Interviewer: The target is a MORN variant repeat protein from Shewanella: MRLKWTIKRDREVVYTGTLKSMQLFTGMASLKETNGGLYGEGECINGVKVGPWCHYYKNGQKMSQMRFDADGLTHGESLLYHDNGVLWSRKMFDHGKLIELSQSFYDSGALESETHYDQKGRAKSIKEYFPSGELRHTMEFELGKLKHEQYYTL

The starting minibinder is: MILLSDLGDNFIAKITLTRKNGKIEASYSLIIEEDGVSTEKIMNLDEAKDFFSQLGVSVDKLKNNYASDLPEEGSTHEFELEPEDD

In silico complex, binder last:
């Protein structure tokens, strides 16, 4: 039996392929939409992404740059971009666990939010900002429990 | 248990990953067409693991692997497997 595999992102087809011998692809992959546009590239082992990967929007601009460990978990720096090329998100992972600092940005490039993590990957603090750069919301946690929260106005 | 050998040529096996409330939710379904009638069967995780393993697919590894680039609330990845037409 030959099987067709289709991957959709936000309901749009971004990959189609054929399975043989009930095993997924192993090797260097270029994931292409049906119109030939590059969606992603990197290495797979039995259909699972490993090592460094890049993904792209339909307009050809970089959508993400990230790494996966041998088990397919995100590991190291993970970068996501708005479709205008501006950085959207920066996260650090230790074998699937969020560590250190996460940041998100408005499509203007202004900082939107910032999260610091404890050793178990729980948030210790979260700061959110208005597009103007002013604080909008702060949260502080102890052992995963919210201890202080404040909203701000412009 | 759903055996792959018991299915005809008219099925779609589907995994949907959705960013919801800051977490990734997974759903698993099998769409079967019999006698002109299409039915959708929702599988729990154990049923999905059993069925997709018959296709050589690890649902846990795909979930972890493809969930990492769904940043916005409501964003999705969908994986569909179906017999290839002649």
């Amino acid at each position: 039996m030959r099987l067709k595999w289709t991957i959709k992102r936000d309901r749009e087809v971004v990959y189609t392929g054929t399975l043989k011998s009930m095993q997924l692809f192993t090797g260097m992959a270029s994931l292409k939409e049906t119109n030939g546009g590059l969606y992603g590239e990197g290495e797979c082992i039995n259909g699972v992404k490993v090592g460094p990967w890049c993904h792209y929007y339909k307009n050809g601009q970089k959508m993400s740059q990230m790494r996966f460990d041998a088990d397919g978990l995100t590991h190291g720096e993970s970068l996501l971009y708005h479709d205008n090329g501006v950085l959207w998100s920066r996260k650090m992972f230790d074998h699937g666990k969020l560590i250190e600092l996460s940041q998100s940005f408005y499509d203007s490039g202004a900082l939107e939010s910032e999260t610091h993590y404890d050793q178990k990957g729980r948030a210790k603090s979260i700061k959110e900002y208005f597009p103007s750069g002013e604080l909008r919301h702060t949260m502080e946690f102890e052992l995963g429990k919210l201890k202080h929260e404040q909203y701000y106005t412009l | 248990m759903i055996l792959l050998s018991d299915l005809g040529d008219n099925f779609i096996a589907k995994i949907t990953l959705t960013r919801k409330n800051g977490k990734i939710e997974a759903s698993y379904s099998l769409i079967i067409e019999e006698d002109g009638v299409s039915t959708e069967k929702i599988m729990n995780l154990d049923e999905a693991k059993d069925f997709f393993s018959q296709l050589g697919v690890s649902v846990d590894k795909l979930k972890n692997n493809y969930a990492s680039d769904l940043p916005e609330e409501g964003s999705t990845h969908e994986f569909e497997l179906e017999p290839e037409d002649d």

All structures and binding changes here are computed predictions, not laboratory measurements. What does V57->F + F79->Y do to the binder?

Designer: Predicted affinity falls. Loop residue V57 only grazes target L24, while F79, on the binder's fourth strand, rests against target W5 and I7. The variant cannot be placed reliably, so its contacts are unknown.

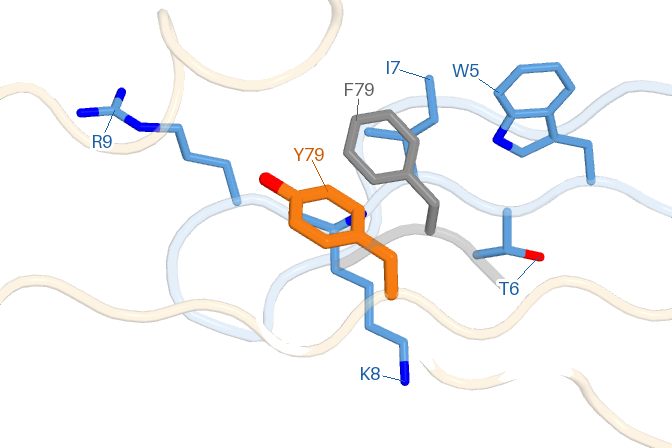
F79->Y, overlaid on the earlier pose, with the old side chain gray, the new one orange, and target W5, I7 and their neighbours blue. Each close-up shows one of several predicted models, with close polar atoms joined by dashes; the text counts only contacts that most of the models share.

Interviewer: And F79->Y alone?

Designer: Predicted binding is weaker, with no dependable pose. Tyrosine adds only a hydroxyl, which suggests that a polar group is unwelcome beside the hydrophobic target residues W5 and I7.

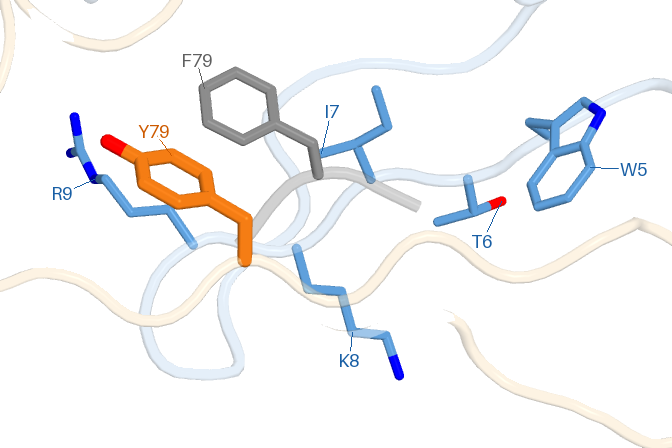
F79->Y beside target W5, T6, I7, K8 and R9.

Interviewer: What about P71->L + E84->D?

Designer: Predicted affinity is essentially unchanged, so the starting design remains the incumbent. Of these loop swaps, leucine gives up proline's packing against target L80 and W88. Aspartate loses a hydrogen bond to target T18 but gains a salt bridge to R2 and contact with L3 and K4. The losses and gains may cancel.

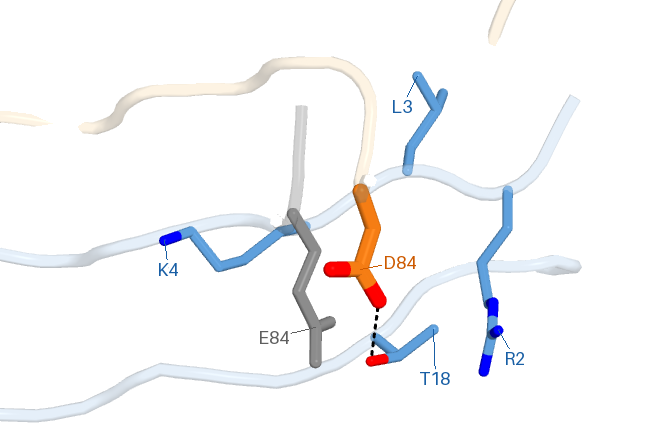
E84->D with target R2, L3, K4 and T18.

Interviewer: How does N65->L fare?

Designer: The predicted effect is negative. N65, in the second helix, hydrogen-bonds to the target backbone at K49 and G72. Leucine's side chain cannot do that, which may be why the variant finds no convincing placement.

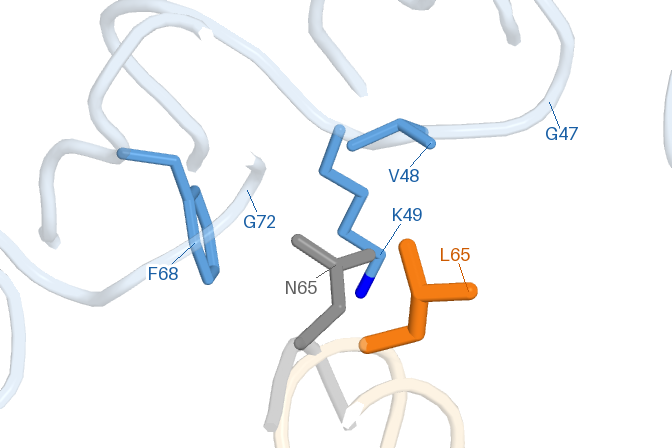
N65->L near target V48, K49, F68 and G72.

Interviewer: And E72->V?

Designer: Predicted affinity rises, making this the incumbent. The loop glutamate hardly reaches target W88, whereas valine packs against it, plausibly because a nonpolar group suits the ring better. Binder H77 also gains contact with target Y39 and a hydrogen bond to the K8 backbone.

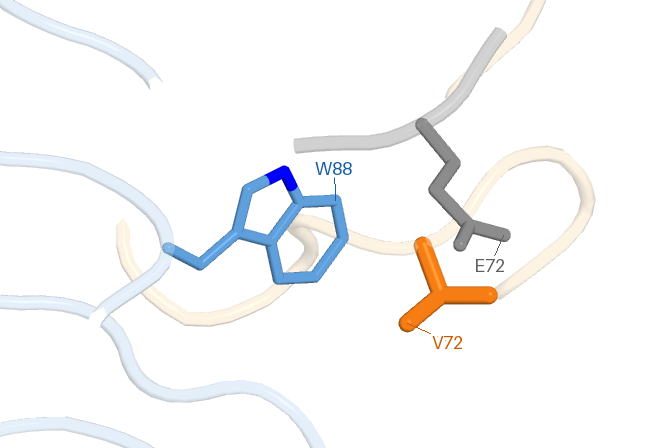
E72->V beside target W88.

Interviewer: What happens with D69->N + E82->D?

Designer: The modelled interface deteriorates sharply, leaving no reliable pose. In the incumbent, loop residue D69 hydrogen-bonds to target Y39 and H55 and forms a salt bridge with K49, while strand residue E82 forms one with target K4. Removing one charge and shortening the other's reach could disturb either pairing.

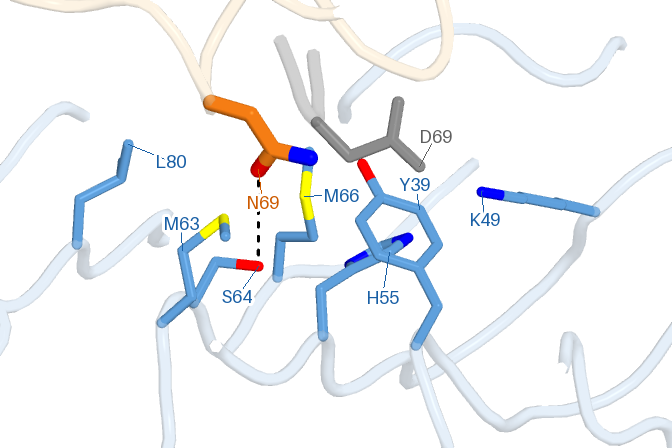
D69->N among target Y39, K49, H55 and nearby residues.

Interviewer: How about T76->E + E82->Y?

Designer: Predicted binding is much weaker. T76 and E82 lie toward opposite ends of the fourth strand, pairing backbone to backbone with target D10 and K4. The variant's placement is uncertain, and this pair cannot separate the two effects.

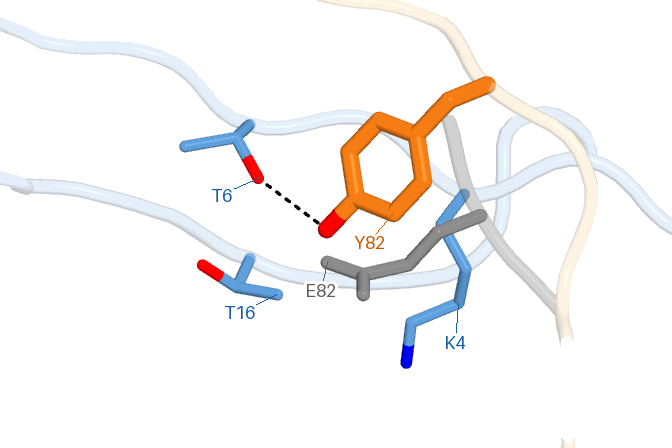
E82->Y with target K4, T6 and T16.

Interviewer: And E82->Y by itself?

Designer: Predicted affinity falls steeply, again without a trustworthy pose. This swap is enough to harm the present incumbent. Tyrosine cannot keep the salt bridge to target K4, which may matter in this particular sequence.

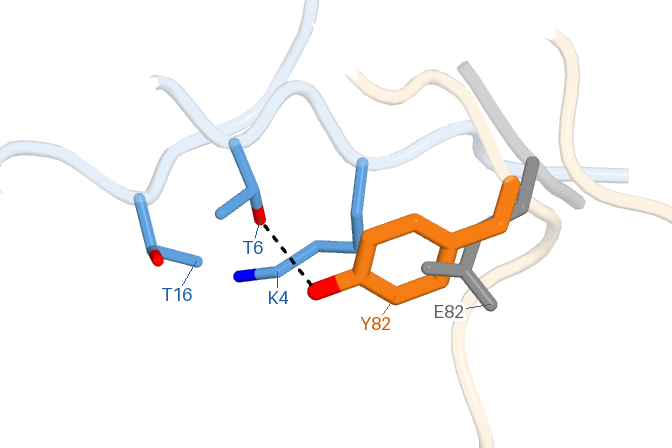
E82->Y as a single swap, near target K4, T6 and T16.

Interviewer: What does F11->M + T76->Y do?

Designer: The predicted effect is strongly negative. F11, on the first strand, touches target M1, and T76 bonds to target D10 through its backbone. Threonine favors strand geometry, which might explain why both its replacements fare badly, but neither is isolated and neither gives a clear pose.

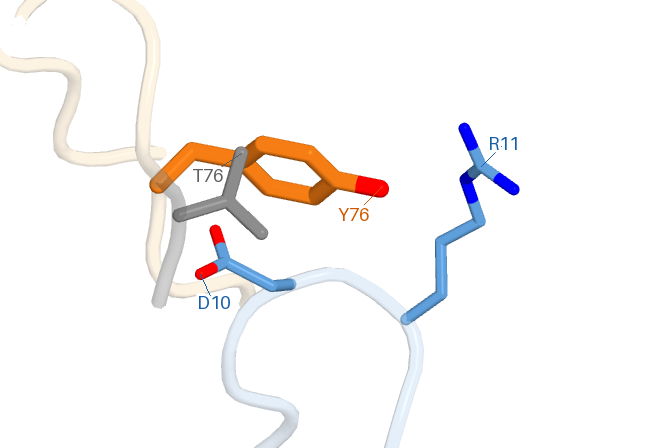
T76->Y beside target D10 and R11.

Interviewer: And F79->Y + L81->M?

Designer: The modelled interface deteriorates. On the fourth strand, Y79 keeps target I7 but loses W5, while M81 keeps target W5 but loses L3 and L19. Binder H77 also drops its bond to target K8. Thinner hydrophobic packing is a likely cause.

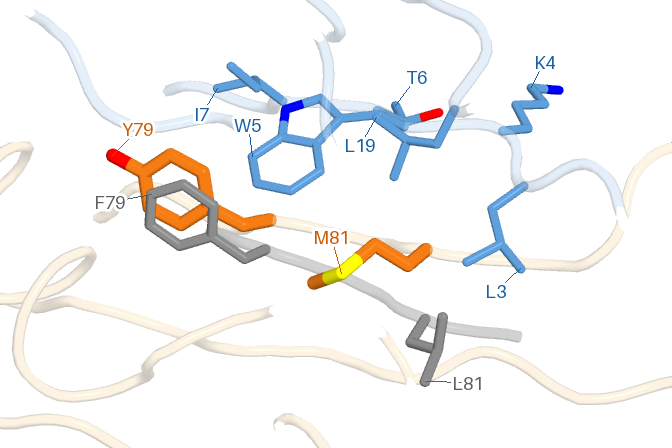
L81->M and F79->Y against target L3, W5, I7 and L19.

Interviewer: What about G8->R + L55->F?

Designer: Predicted binding is stronger, and both swaps join the incumbent. Loop position 8 only brushes target M1 either way. In the first helix, L55 scarcely reaches target L3, whereas the larger F55 packs against it and makes a backbone hydrogen bond to target Q23. Binder Y66 gains target I7, though H77 loses its bond to target K8. The contacts point toward phenylalanine, but its effect is not isolated.

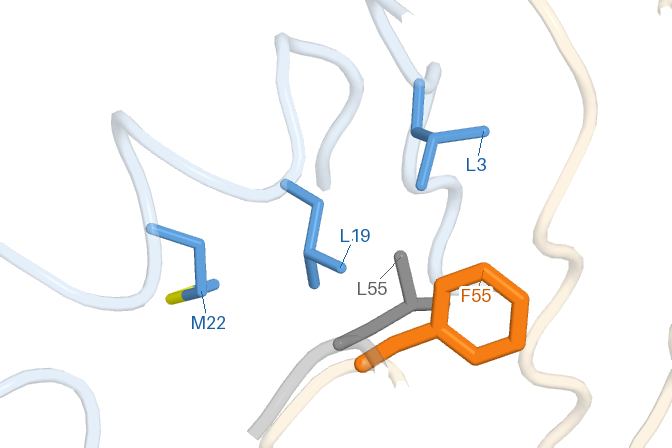
L55->F near target L3, L19 and M22.

Interviewer: How does F79->Y + E80->F fare?

Designer: Predicted affinity falls a long way. Y79 retains target W5 and I7 here, but binder Y66 loses I7. F80 preserves the backbone pairing with target T6 while trading a salt bridge to K8 for packing against both. An aromatic ring is probably a poor substitute for that charge pair.

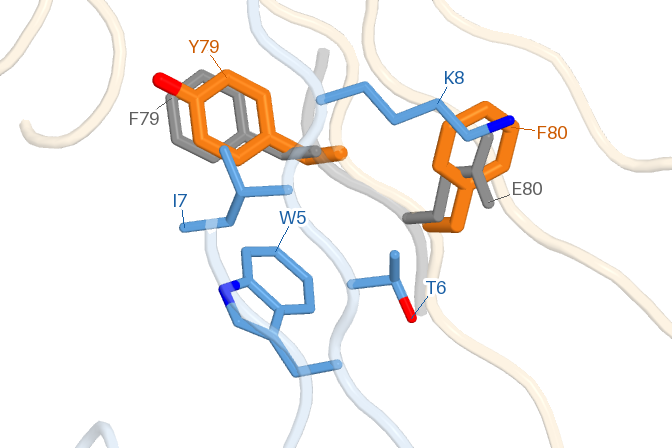
E80->F and F79->Y with target W5, T6, I7 and K8.

Interviewer: And E78->K + L81->M?

Designer: Predicted binding is far weaker, although both strand positions keep their contacts. Elsewhere, binder F55 and G56 lose their bonds to target Q23, and binder V57 shifts from target L19 to W5. A lysine facing target K8 could be repelled, but the local contacts do not explain so large a drop.

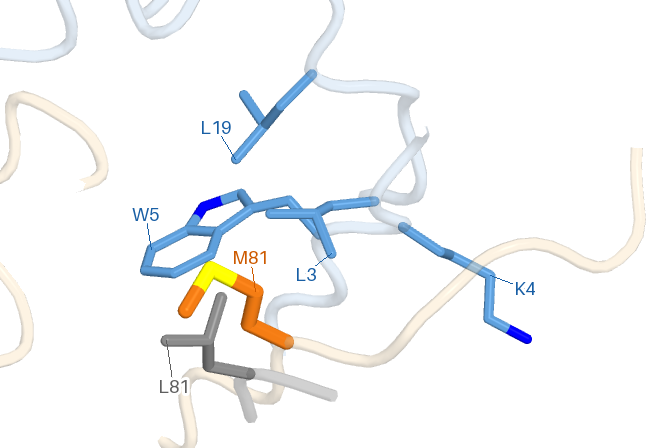
L81->M among target L3, K4, W5 and L19.

Interviewer: What comes of F55->I + P83->Q?

Designer: The predicted effect is negative. I55 meets target L19 instead of L3, the bonds to target Q23 disappear, and binder V57 and L81 lose L19. At the strand's end, Q83 gains packing against target M1, but this and other new contacts apparently fail to compensate.

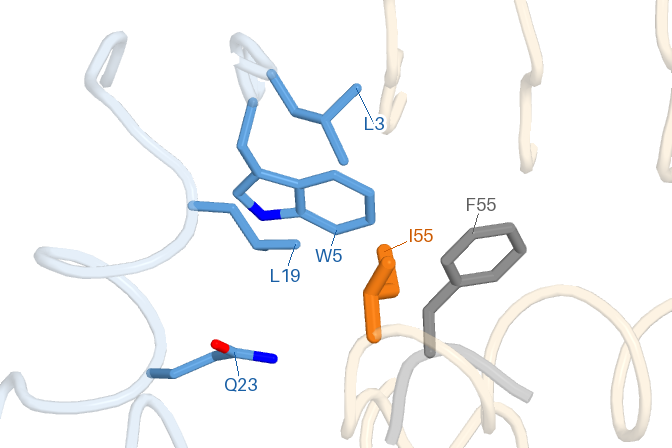
F55->I with target L3, W5, L19 and Q23.

Interviewer: And F55->M + L62->Y?

Designer: The modelled interface deteriorates badly. M55 still touches target L3, but the Q23 bonds vanish again. In the second helix, L62 sits against target W5, whereas Y62 merely skims target I7. Tyrosine may be too bulky there, though either swap could be responsible.

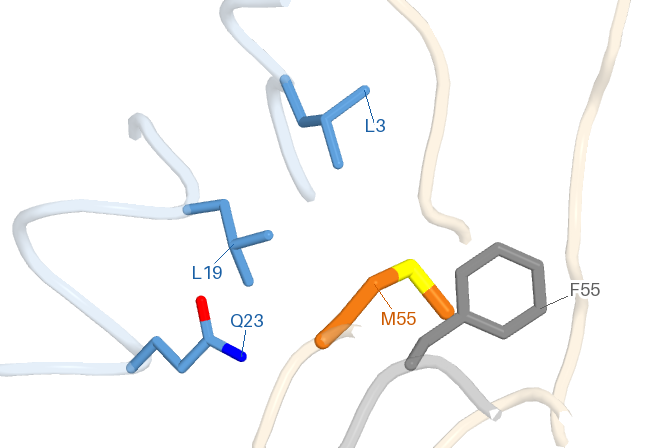
F55->M near target L3, L19 and Q23.

Interviewer: What about F79->L + D86->E?

Designer: Predicted affinity falls sharply, and no credible pose emerges. F79 covers target W5 and I7, and the terminal D86 forms a salt bridge with target R2. Since glutamate keeps the charge, losing the ring is the likelier cause, though that is unproven.

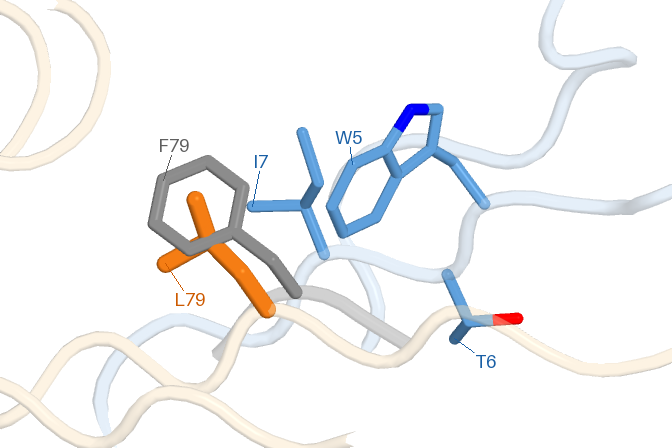
F79->L beside target W5, T6 and I7.

Interviewer: How about L62->F + E80->S?

Designer: Predicted binding is much weaker, with the binder's position unresolved. Phenylalanine may crowd the spot where L62 meets target W5, and serine cannot replace E80's salt bridge to target K8.

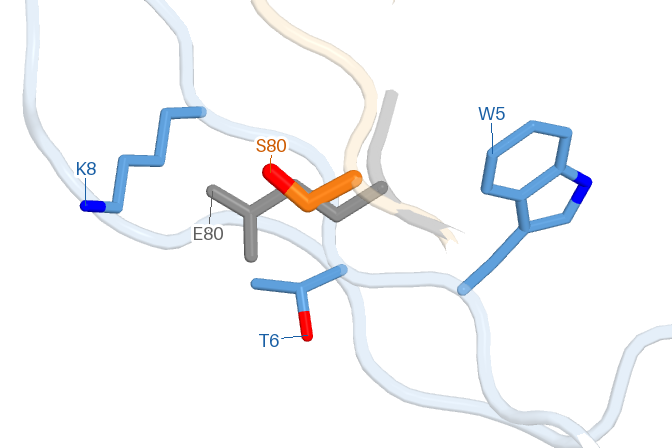
E80->S with target W5, T6 and K8.

Interviewer: And P71->A + E82->Y?

Designer: The modelled interface improves, and this variant becomes the incumbent. A71 keeps target W88 but releases M63 and L80. Y82 retains the backbone pairing and packing with target K4 and adds a hydrogen bond to T6. Binder V57, P83 and E84 gain contact with target W5, M1 and K4, respectively.

The same tyrosine is harmful alone in an earlier incumbent, where E82 has a salt bridge to target K4. Here that bridge is already absent, so the swap may cost less, although A71 could also account for the difference.

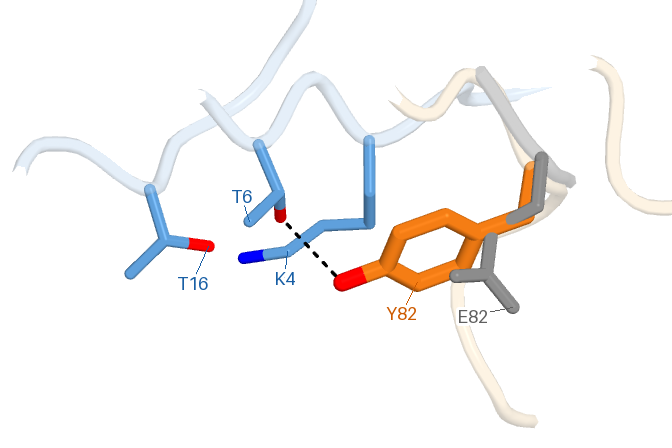
E82->Y alongside target K4, T6 and T16.

Interviewer: What does D9->M + N65->Q do?

Designer: The predicted effect is positive, and both swaps are kept. Loop position 9 has no consistent target contact before or after. Q65 preserves the hydrogen bonds to the target backbone at K49 and G72, adds one from its own backbone to K49, and reaches V48. Binder K61, N64 and S68 make new contacts, while N64 and Y66 shed some packing. Unlike leucine, glutamine keeps an amide, and its extra length may fit this target loop better.

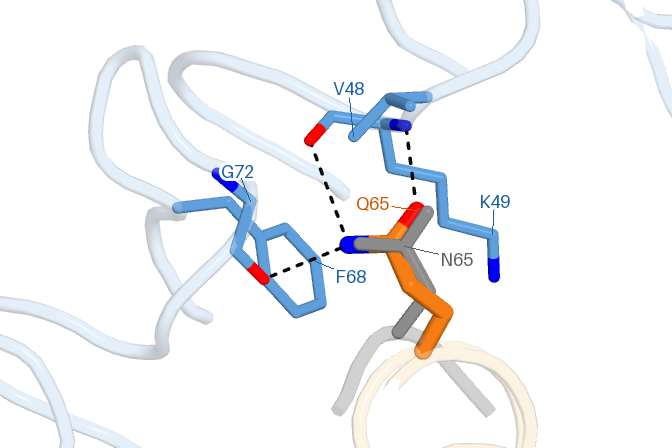
N65->Q near target V48, K49, F68 and G72.

Interviewer: Which design is best overall?

Designer: The one carrying G8->R + D9->M + L55->F + N65->Q + P71->A + E72->V + E82->Y, whose predicted binding is far stronger than the starting design's. Its sequence is: MILLSDLRMNFIAKITLTRKNGKIEASYSLIIEEDGVSTEKIMNLDEAKDFFSQFGVSVDKLKNQYASDLAVEGSTHEFELYPEDD

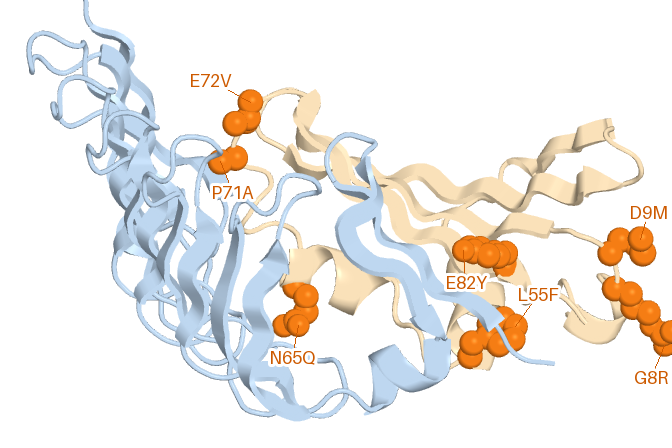
The final complex, with the target pale blue, the binder pale orange and the changed side chains as orange spheres.

Interviewer: So what does this target want from a binder?

Designer: The predictions favor a binder segment, positions 76 to 84, that pairs its backbone with the target from D10 back to R2. One face is hydrophobic, with F79 and L81 covering target L3, W5, I7 and L19. The other offers polar partners, E80 for target K8 and, depending on the surrounding sequence, Y82 for target K4 and T6.

Around that strand, they favor phenylalanine at 55 against target L3, leucine at 62 against target W5, and an amide at 65 for the target backbone at K49 and G72. In the following loop, they favor keeping acidic D69 near the target's basic residues, with a small hydrophobic side chain at 72, which meets target W88 at first and Y57 in the final model.

The clearest things to avoid are tyrosine at 79 and leucine at 65, each of which lowers predicted affinity alone. On the less certain evidence of paired swaps, the predictions also disfavor aromatics at 62, lysine at 78, methionine at 81, replacing T76, and removing the charge at 69 or 80.